The binder covers a face of dihydrolipoamide dehydrogenase made of β-strands, their neighbouring loops and the edge of a helix.

Target sequence: MIYTDPEIAWVGKTEEQLKAEGVEYKKGTSGFGANGRALAMGKAKGTVKVLADAKTDRILGVHMIGPVVSELVTEGVTALEFFASSEDIARIIHAHPTLSEVVHEAALAADKRALHG

Starting binder: GSLRIVIADKEAAEVLADLLAEAFADDGVTVTVESDDNVPIVTLTGIDVDDLDDDELEDLHDTVADAASKALAKRR

Computed backbone of the complex, before any changes:
């Protein structure tokens, strides 16, 4: 069990792990700085990163630093448990304005990104 | 500024502190292990997340996540 202040949360593989394993992956990131809910809260510092398999688009990891990310990370946990793709998350309506939109935007970015390696 | 990491395992806290001290060598970051009410806390002093841009925040997250994963694996 790890708790951090400021909050950090993640599930799945890191980029270091994926590179060491020779896995081709896509990456998408989004910051809380453009998020309307985070701005309204005065807590717009942070970022979300989504990692997806370059060949299958399966989500391989979700990494977060920012406000309330210990609660937001559950979307990533669910996505991995059900073998969701970055496109699956990108296609789900996320309520506006919510912090979860940062996860949505990161998935959209991963879905549109070139191979990282 | 600082980053505080509460980890429920004392052995893992010492490993984590060693890993983070190495990772942030030459960055002006001080890493300490403290006990707060018998709960081990690893503190990185010299980091203020409000001063970091998105790329720097990603790097901070990745460094901590990688180190924590290794520390928890090694404590077995």
């Amino acid at each position: 069990m790890i708790y951090t202040d400021p909050e950090i949360a993640w599930v799945g593989k890191t980029e270091e792990q994926l590179k060491a394993e020779g896995v081709e992956y896509k990456k998408g990131t989004s910051g809380f700085g453009a998020n309307g809910r985070a701005l309204a809260m005065g807590k717009a510092k942070g970022t979300v990163k989504v990692l997806a398999d370059a060949k299958t688009d399966r989500i391989l990891g979700v990494h977060m630093i920012g406000p309330v990310v210990s609660e937001l990370v559950t979307e990533g946990v669910t996505a991995l448990e059900f073998f969701a793709s970055s496109e699956d998350i990108a296609r789900i309506i996320h309520a506006h304005p919510t912090l979860s939109e940062v996860v949505h935007e990161a998935a959209l970015a991963a879905d549109k990104r070139a191979l990282h390696g | 500024g600082s980053l505080r990491i509460v980890i429920a395992d004392k052995e893992a806290a010492e490993v984590l502190a060693d890993l983070l001290a190495e990772a942030f060598a030459d960055d002006g970051v001080t890493v300490t292990v403290e006990s707060d009410d018998n709960v081990p806390i690893v503190t990185l002093t010299g980091i203020d997340v409000d001063d970091l841009d998105d790329d720097e925040l990603e790097d901070l997250h990745d460094t901590v996540a990688d180190a924590a994963s290794k520390a928890l694996a090694k404590r077995r």

All structures here are computed, and every verdict on binding is a prediction drawn from a modelled interface, not a measurement. Each trial alters the parent sequence, the best design so far. Substituted residues always belong to the binder, and the residues they touch to the target.

## Trial 1

Leu3 touches target Pro6 and Ile8; Leu57 touches Lys45, Gly46 and Ile65; Val64 meets Ile8; and Ala65 meets Trp10. What follows from Leu3His, Leu57Tyr, Val64Met and Ala65Leu?

The modelled interface deteriorates sharply, and the binder cannot be placed reliably. Added bulk or polarity may disrupt the nonpolar packing, but no single substitution can be blamed.

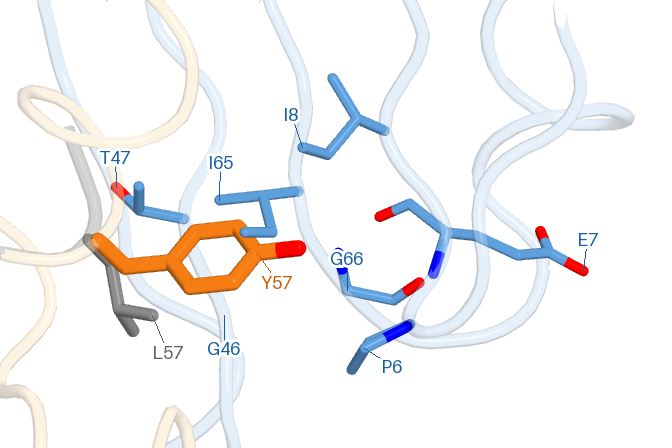
Leu57Tyr, overlaid on the parent's pose near target Gly46, Thr47 and Ile65, with the old side chain gray, the new orange and target residues blue. Each close-up shows one of several predicted models, with close polar atoms joined by dashes; the text goes by what most predictions agree on, which may be fewer bonds.

## Trial 2

Leu3 rests on target Pro6 and Ile8, Ile7 on Ile2 and Ala68 on Trp10, while Ala8 pairs backbones with Met1. How do Leu3Gln, Ile7Gln, Ala8Trp and Ala68Val fare?

They are predicted to diminish binding. Val68 still meets Trp10, but the other three make little contact, and the binder's first strand loses its backbone hydrogen bonds. Polar glutamines probably replace hydrophobic packing poorly.

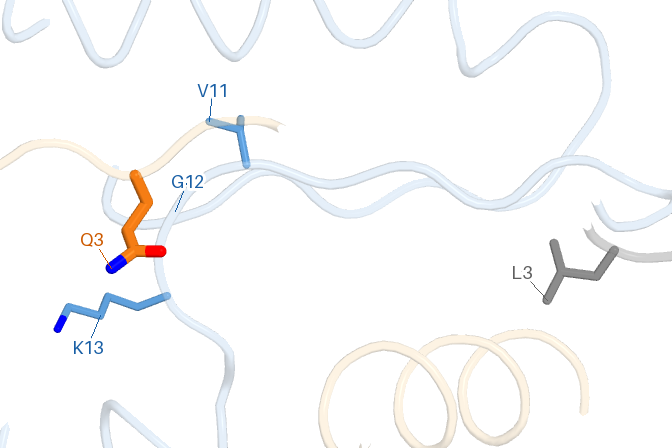
Leu3Gln near target Val11, Gly12 and Lys13, with the parent overlaid on the new pose.

## Trial 3

What does Leu3Lys do alone, replacing the leucine against target Pro6 and Ile8?

The modelled interface deteriorates, with no dependable placement of the binder. This nonpolar patch likely disfavors a charged side chain.

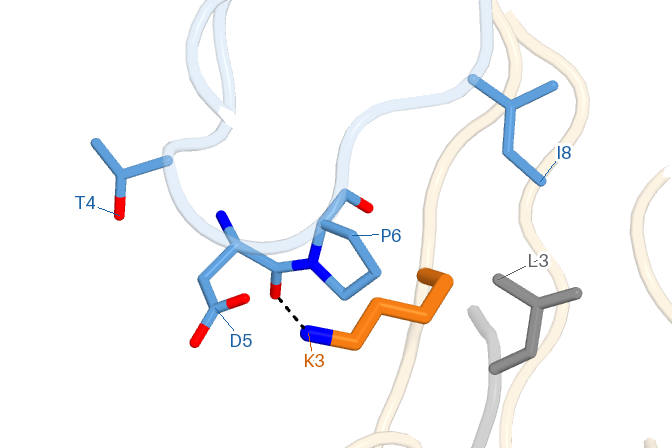
Leu3Lys beside target Pro6 and Ile8.

## Trial 4

Ala68, in the binder's second helix, leans on target Trp10. What happens when Ala68Gly removes its methyl group?

The modelled interface improves greatly, and this becomes the parent sequence. Gly68 only grazes Trp10, while the binder's first strand changes partners: Arg4 pairs backbones with target Pro6 instead of Asp5, Ser2 hydrogen-bonds to Asp5, and contacts with target Tyr3 and Thr4 disappear. Glycine usually destabilizes helices, but the space it frees may let the strand settle better.

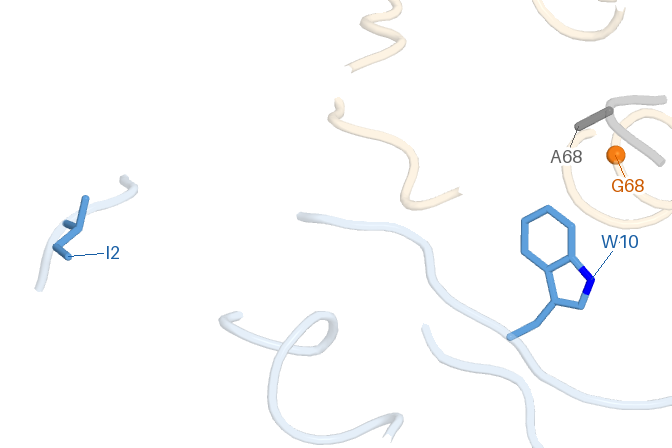
Ala68Gly with target Ile2 and Trp10.

## Trial 5

Ser2 hydrogen-bonds to target Asp5, and Lys70 now just brushes Glu16. What comes of Ser2Pro with Lys70Arg?

The pair is predicted to boost binding, and both are carried forward. Pro2 rests against Asp5, and Arg70 forms a salt bridge with Glu16. Arginine's reach, proline's rigidity or both may help.

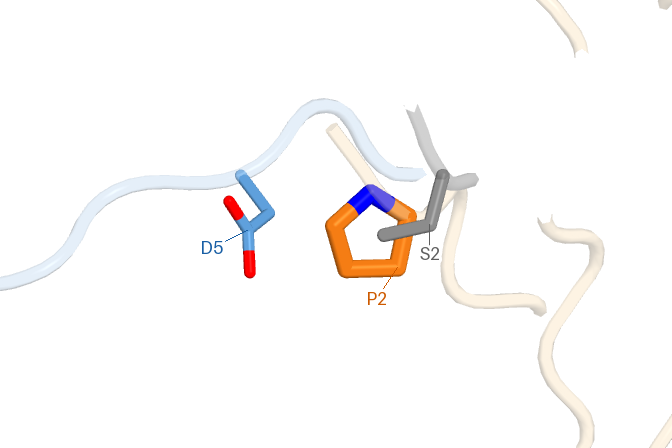
Ser2Pro beside target Asp5.

## Trial 6

Leu3 covers target Pro6, Glu7 and Ile8, and Gly68 grazes Trp10. Glu58 and Asp62 form salt bridges with Lys49, Glu58 also with Lys27. What is the effect of Leu3Met, Glu58Leu, Asp62His and Gly68Tyr?

The modelled interface deteriorates severely. The salt bridges vanish, Tyr68 meets target Ile2, and the binder shifts, its Arg4 trading backbone bonds with Pro6 and Ile8 for pairing with Asp5. Lost charge pairing and bulk at position 68 are both plausible causes.

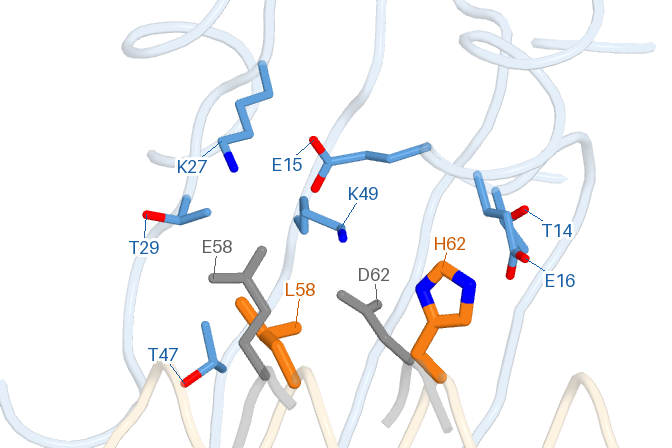
Glu58Leu and Asp62His near target Glu15, Lys27 and Lys49.

## Trial 7

The backbone of Leu52 hydrogen-bonds to target Lys45, and Ala65 sits on Trp10. How does the design respond to Leu52Met and Ala65Ile?

Predicted binding diminishes steeply. Met52 keeps the backbone bond and Ile65 reaches Ile8, Trp10 and His63, but binder Glu58 loses its salt bridge to Lys27. Isoleucine may be large enough to wedge the helix away.

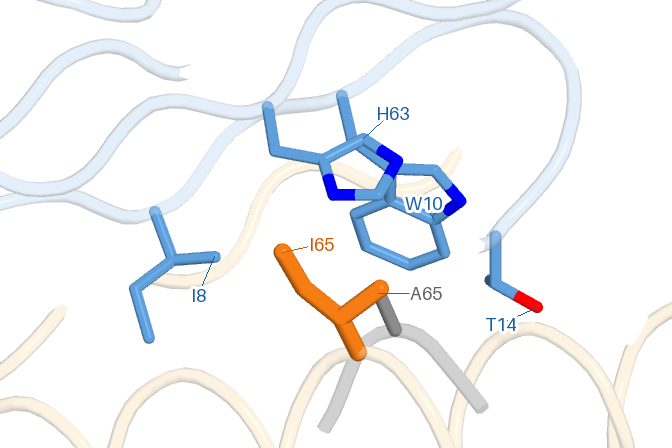
Ala65Ile among target Ile8, Trp10 and His63.

## Trial 8

Ile5 touches target Trp10, Leu52 bonds to Lys45, Leu60 meets Ile65, and Val64 meets Ile8. Where do Ile5Arg, Leu52Arg, Leu60Val and Val64Phe lead?

The modelled interface deteriorates greatly. Phe64 spans Ile8 and Trp10, but Arg5 leaves Trp10 and the binder moves, losing packing against target Asp5, Pro6 and Glu7. The ring may crowd the strand, or arginine may suit it poorly.

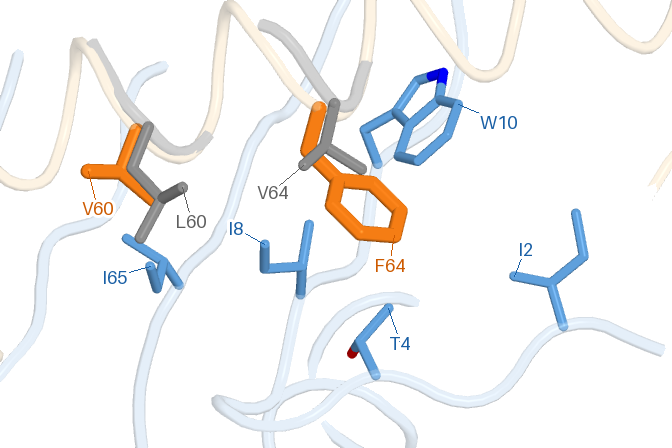
Val64Phe and Leu60Val with target Ile8, Trp10 and Ile65.

## Trial 9

Pro2 and Leu3 cover target Asp5 through Ile8, His61 lies on His63, Met64 and Ile65, and Arg70 pairs with Glu16. What results from Pro2Leu, Leu3Gly, His61Asn and Arg70Lys?

They are predicted to diminish binding sharply. Asn61 keeps histidine's partners, but the other three make only glancing contact, and the strand loses backbone bonds to target Pro6 and Ile8. A looser strand is a likely contributor.

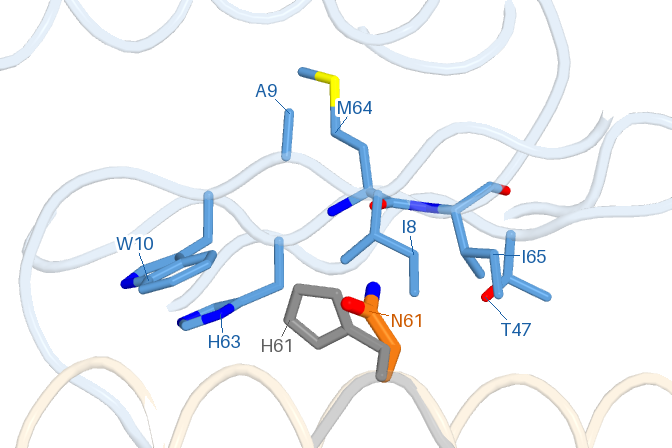
His61Asn against target His63, Met64 and Ile65.

## Trial 10

Val49 touches target Pro6, and His61 touches His63, Met64 and Ile65. Asp66 bonds to Thr14 beside the similarly charged Glu16, while Ser69 skims Trp10, Thr14 and Gln17. What do Val49Phe, His61Met, Asp66Asn and Ser69Gln bring?

The modelled interface improves, and all four enter the parent sequence. Phe49 extends its packing to Lys45 and Ile65, and Met61 to Thr47 and Lys49. Asn66 hydrogen-bonds to Thr14 and Glu16, and Gln69 to Trp10, Gln17 and the Gly12 backbone. Fuller packing, less repulsion and new hydrogen bonds may all contribute.

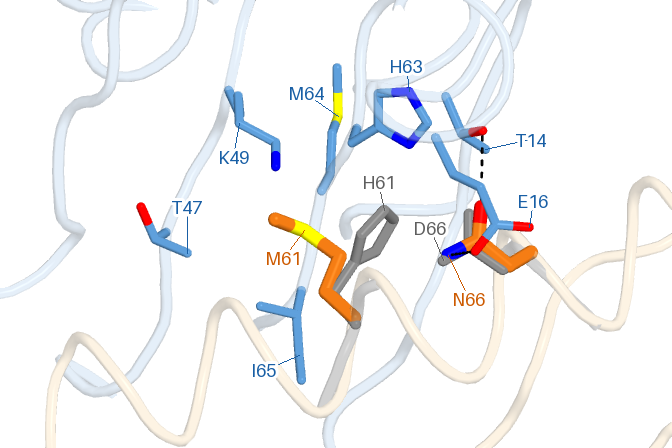
His61Met and Asp66Asn with target Thr14, Glu16, Lys49 and His63.

## Trial 11

Phe49 covers target Pro6, Lys45 and Ile65, and Gln69 bonds to Trp10, Gly12 and Gln17. How do Phe49Val and Gln69Arg compare?

Predicted binding diminishes. Val49 reaches only Pro6, and Arg69 exchanges the hydrogen bonds for a salt bridge with Glu16, which apparently cannot offset the combined losses.

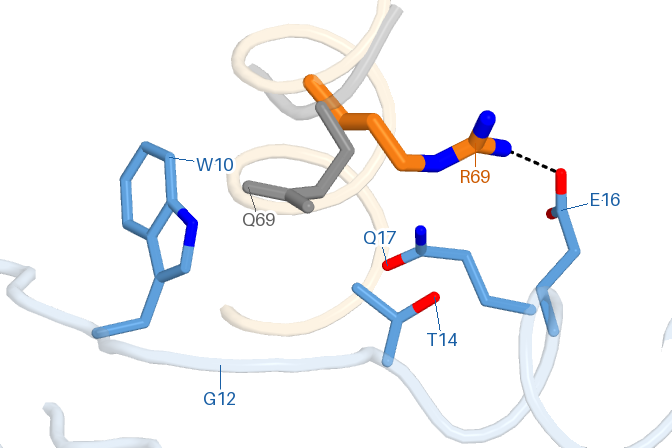
Gln69Arg near target Trp10, Glu16 and Gln17.

## Trial 12

Asp54 has no lasting contact with the target. What does Asp54Gln do?

The modelled interface holds about level, so the parent sequence stays. Gln54 hydrogen-bonds to Thr47, perhaps gaining little over bonding to water.

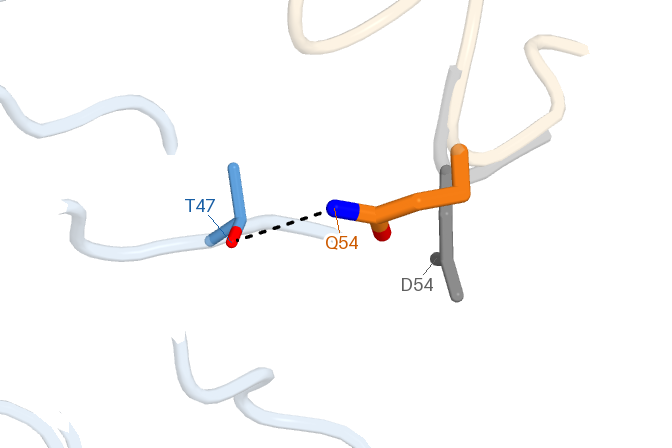
Asp54Gln beside target Thr47.

## Trial 13

Val6 pairs backbones with target Ile8 and touches Ala9 and Ser70, while Ala65 meets Trp10. What happens with Val6Ile and Ala65Val?

Predicted binding is essentially unchanged, and neither is kept. Ile6 retains valine's contacts. Val65 adds His63, but binder Leu57, Glu58 and Asn66 lose some packing, so gains and losses may cancel.

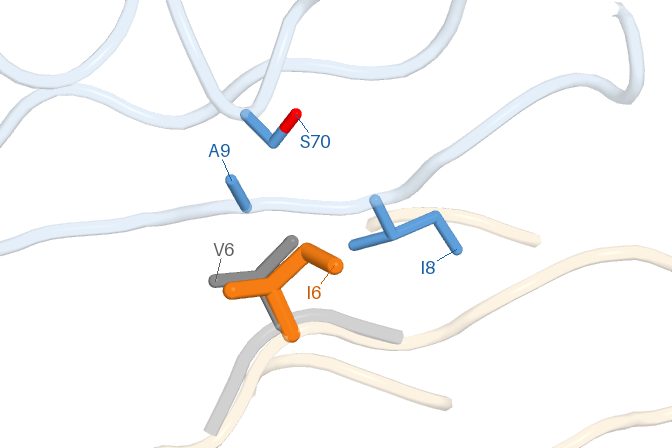
Val6Ile with target Ile8, Ala9 and Ser70.

## Trial 14

Around target Lys45, Phe49 and Leu57 pack, Asp50 brushes past and Leu52 makes a backbone bond. What follows from Phe49Tyr, Asp50Glu, Leu52Glu and Leu57Ile?

The modelled interface is about as good as before, and the parent sequence stands. Tyr49 adds a hydrogen bond to the Lys45 backbone, Glu52 keeps its bond, and Ile57 holds Lys45 and Ile65 but loses Gly46. The main packing seems to survive.

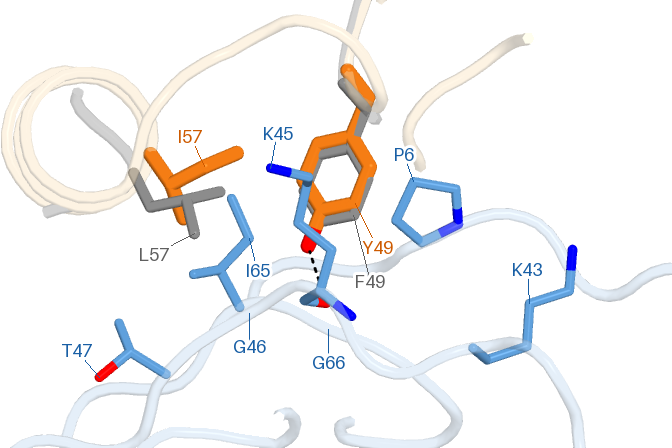
Phe49Tyr and Leu57Ile near target Pro6, Lys45 and Ile65.

## Trial 15

Val6 lies along target Ile8, Ala9 and Ser70, whereas Ala73 has no regular partner. How does Val6Ile fare with Ala73Glu?

Predicted binding stays much the same, and neither is adopted. Ile6 preserves the strand contacts, and Glu73 gains a hydrogen bond to Gln17 that is probably too peripheral to matter.

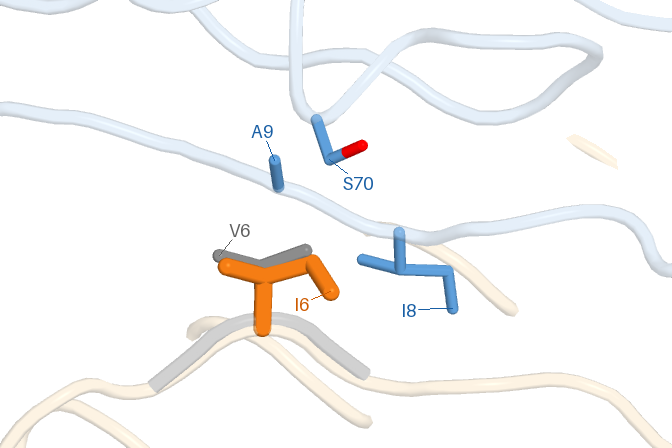
Val6Ile alongside target Ile8, Ala9 and Ser70.

## Trial 16

Arg75, near the binder's end, makes no persistent target contact. What is the effect of Arg75Ala?

The modelled interface is largely unaffected, and the parent sequence remains. Ala75 also lacks a partner, which likely explains the result.

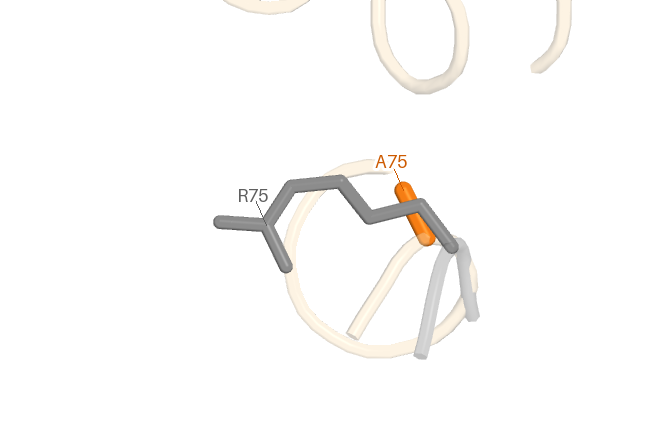
Arg75Ala, with no target residue near enough to draw.

## Trial 17

Val6 and Leu52 bond through their backbones to target Ile8 and Lys45, respectively. What comes of Val6Ile with Leu52Met?

Predicted binding holds steady, and neither is carried forward. Both bonds persist, presumably because these similar side chains leave the backbone in place.

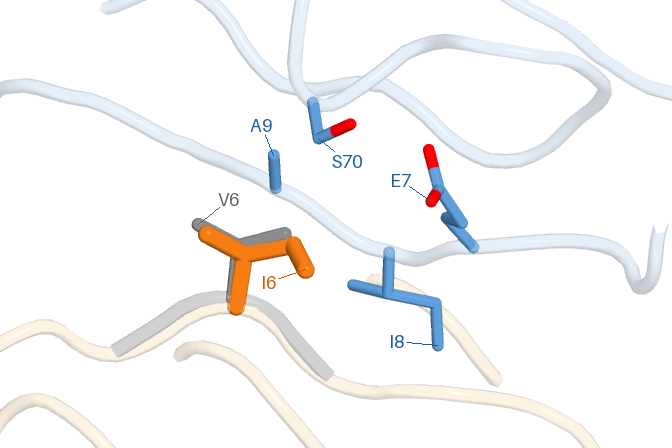
Val6Ile near target Glu7, Ile8, Ala9 and Ser70.

## Trial 18

Leu3 and Val6 line target Pro6 through Ala9, Leu57 touches Lys45, Gly46 and Ile65, and Gln69 bonds to Trp10, Gly12 and Gln17. Where do Leu3Tyr, Val6Leu, Leu57Ile and Gln69Lys lead?

The modelled interface deteriorates sharply. Tyr3 keeps only Pro6, Leu6 disengages, Ile57 loses Gly46, and Lys69 touches Gln17 without hydrogen bonds. A poorly seated strand and the lost polar network probably share responsibility.

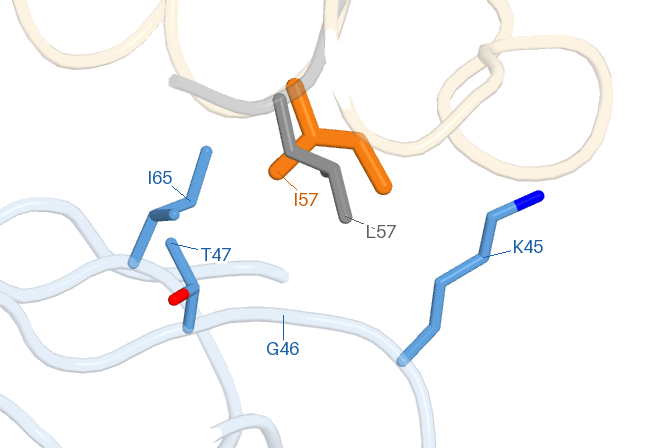
Leu57Ile beside target Lys45, Gly46 and Ile65.

## Trial 19

Glu58 pairs with target Lys27 and Lys49, Leu60 meets Ile65, Val64 meets Ile8, and Asn66 bonds to Thr14 and Glu16. What results from Glu58Lys, Leu60Gln, Val64Leu and Asn66Asp?

They are predicted to diminish binding greatly. Leu64 still meets Ile8, but Lys58 forfeits the salt bridges, Gln60 leaves Ile65, and Asp66 puts negative charge beside Glu16. Mismatched charges and lost packing are the likely causes.

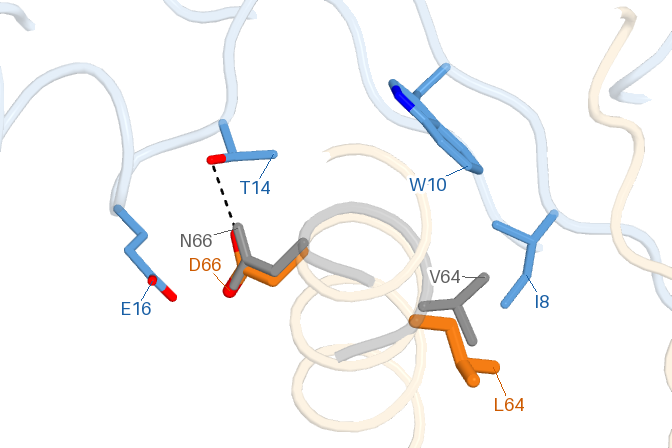
Asn66Asp and Val64Leu with target Ile8, Trp10, Thr14 and Glu16.

## The overall best design

The best design comes from trial 10: GPLRIVIADKEAAEVLADLLAEAFADDGVTVTVESDDNVPIVTLTGIDFDDLDDDELEDLMDTVANAGQRALAKRR

It carries Ser2Pro, Val49Phe, His61Met, Asp66Asn, Ala68Gly, Ser69Gln and Lys70Arg, and its confidently modelled interface is greatly improved over the start.

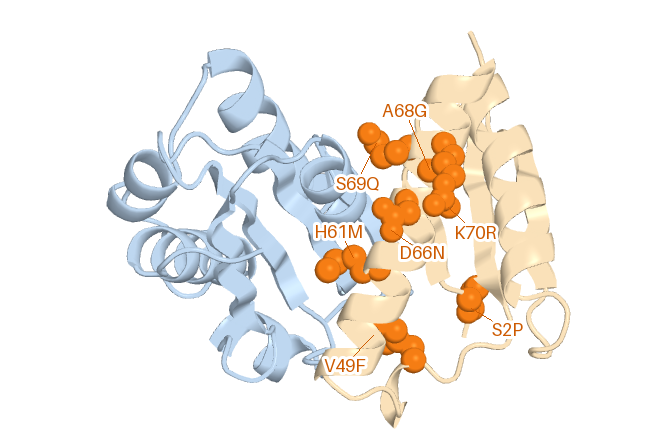
The final complex, with the target pale blue, the binder pale orange and side chains that differ from the start as orange spheres.

The predictions favor a binder strand whose Arg4 and Val6 pair backbones with target Pro6 and Ile8, with leucine at position 3 and valine or isoleucine at 6. They favor an aromatic ring at binder position 49 and nonpolar side chains at 57, 60, 61 and 64 over the patch around target Ile8 and Ile65. Facing target Trp10, small residues do best: alanine or valine at 65, and glycine at 68, the only gain traced to a single substitution.

At the polar rim, the favored design sets acidic residues at 58 and 62 against the target's lysines, neutral amides at 66 and 69, and arginine at 70 opposite target Glu16. The predictions argue against lysine at binder position 3 and, less certainly because the substitutions came in groups, against bulk at 64, 65 and 68, polarity at 60, and charges at 58 or 66 that repel their target partners.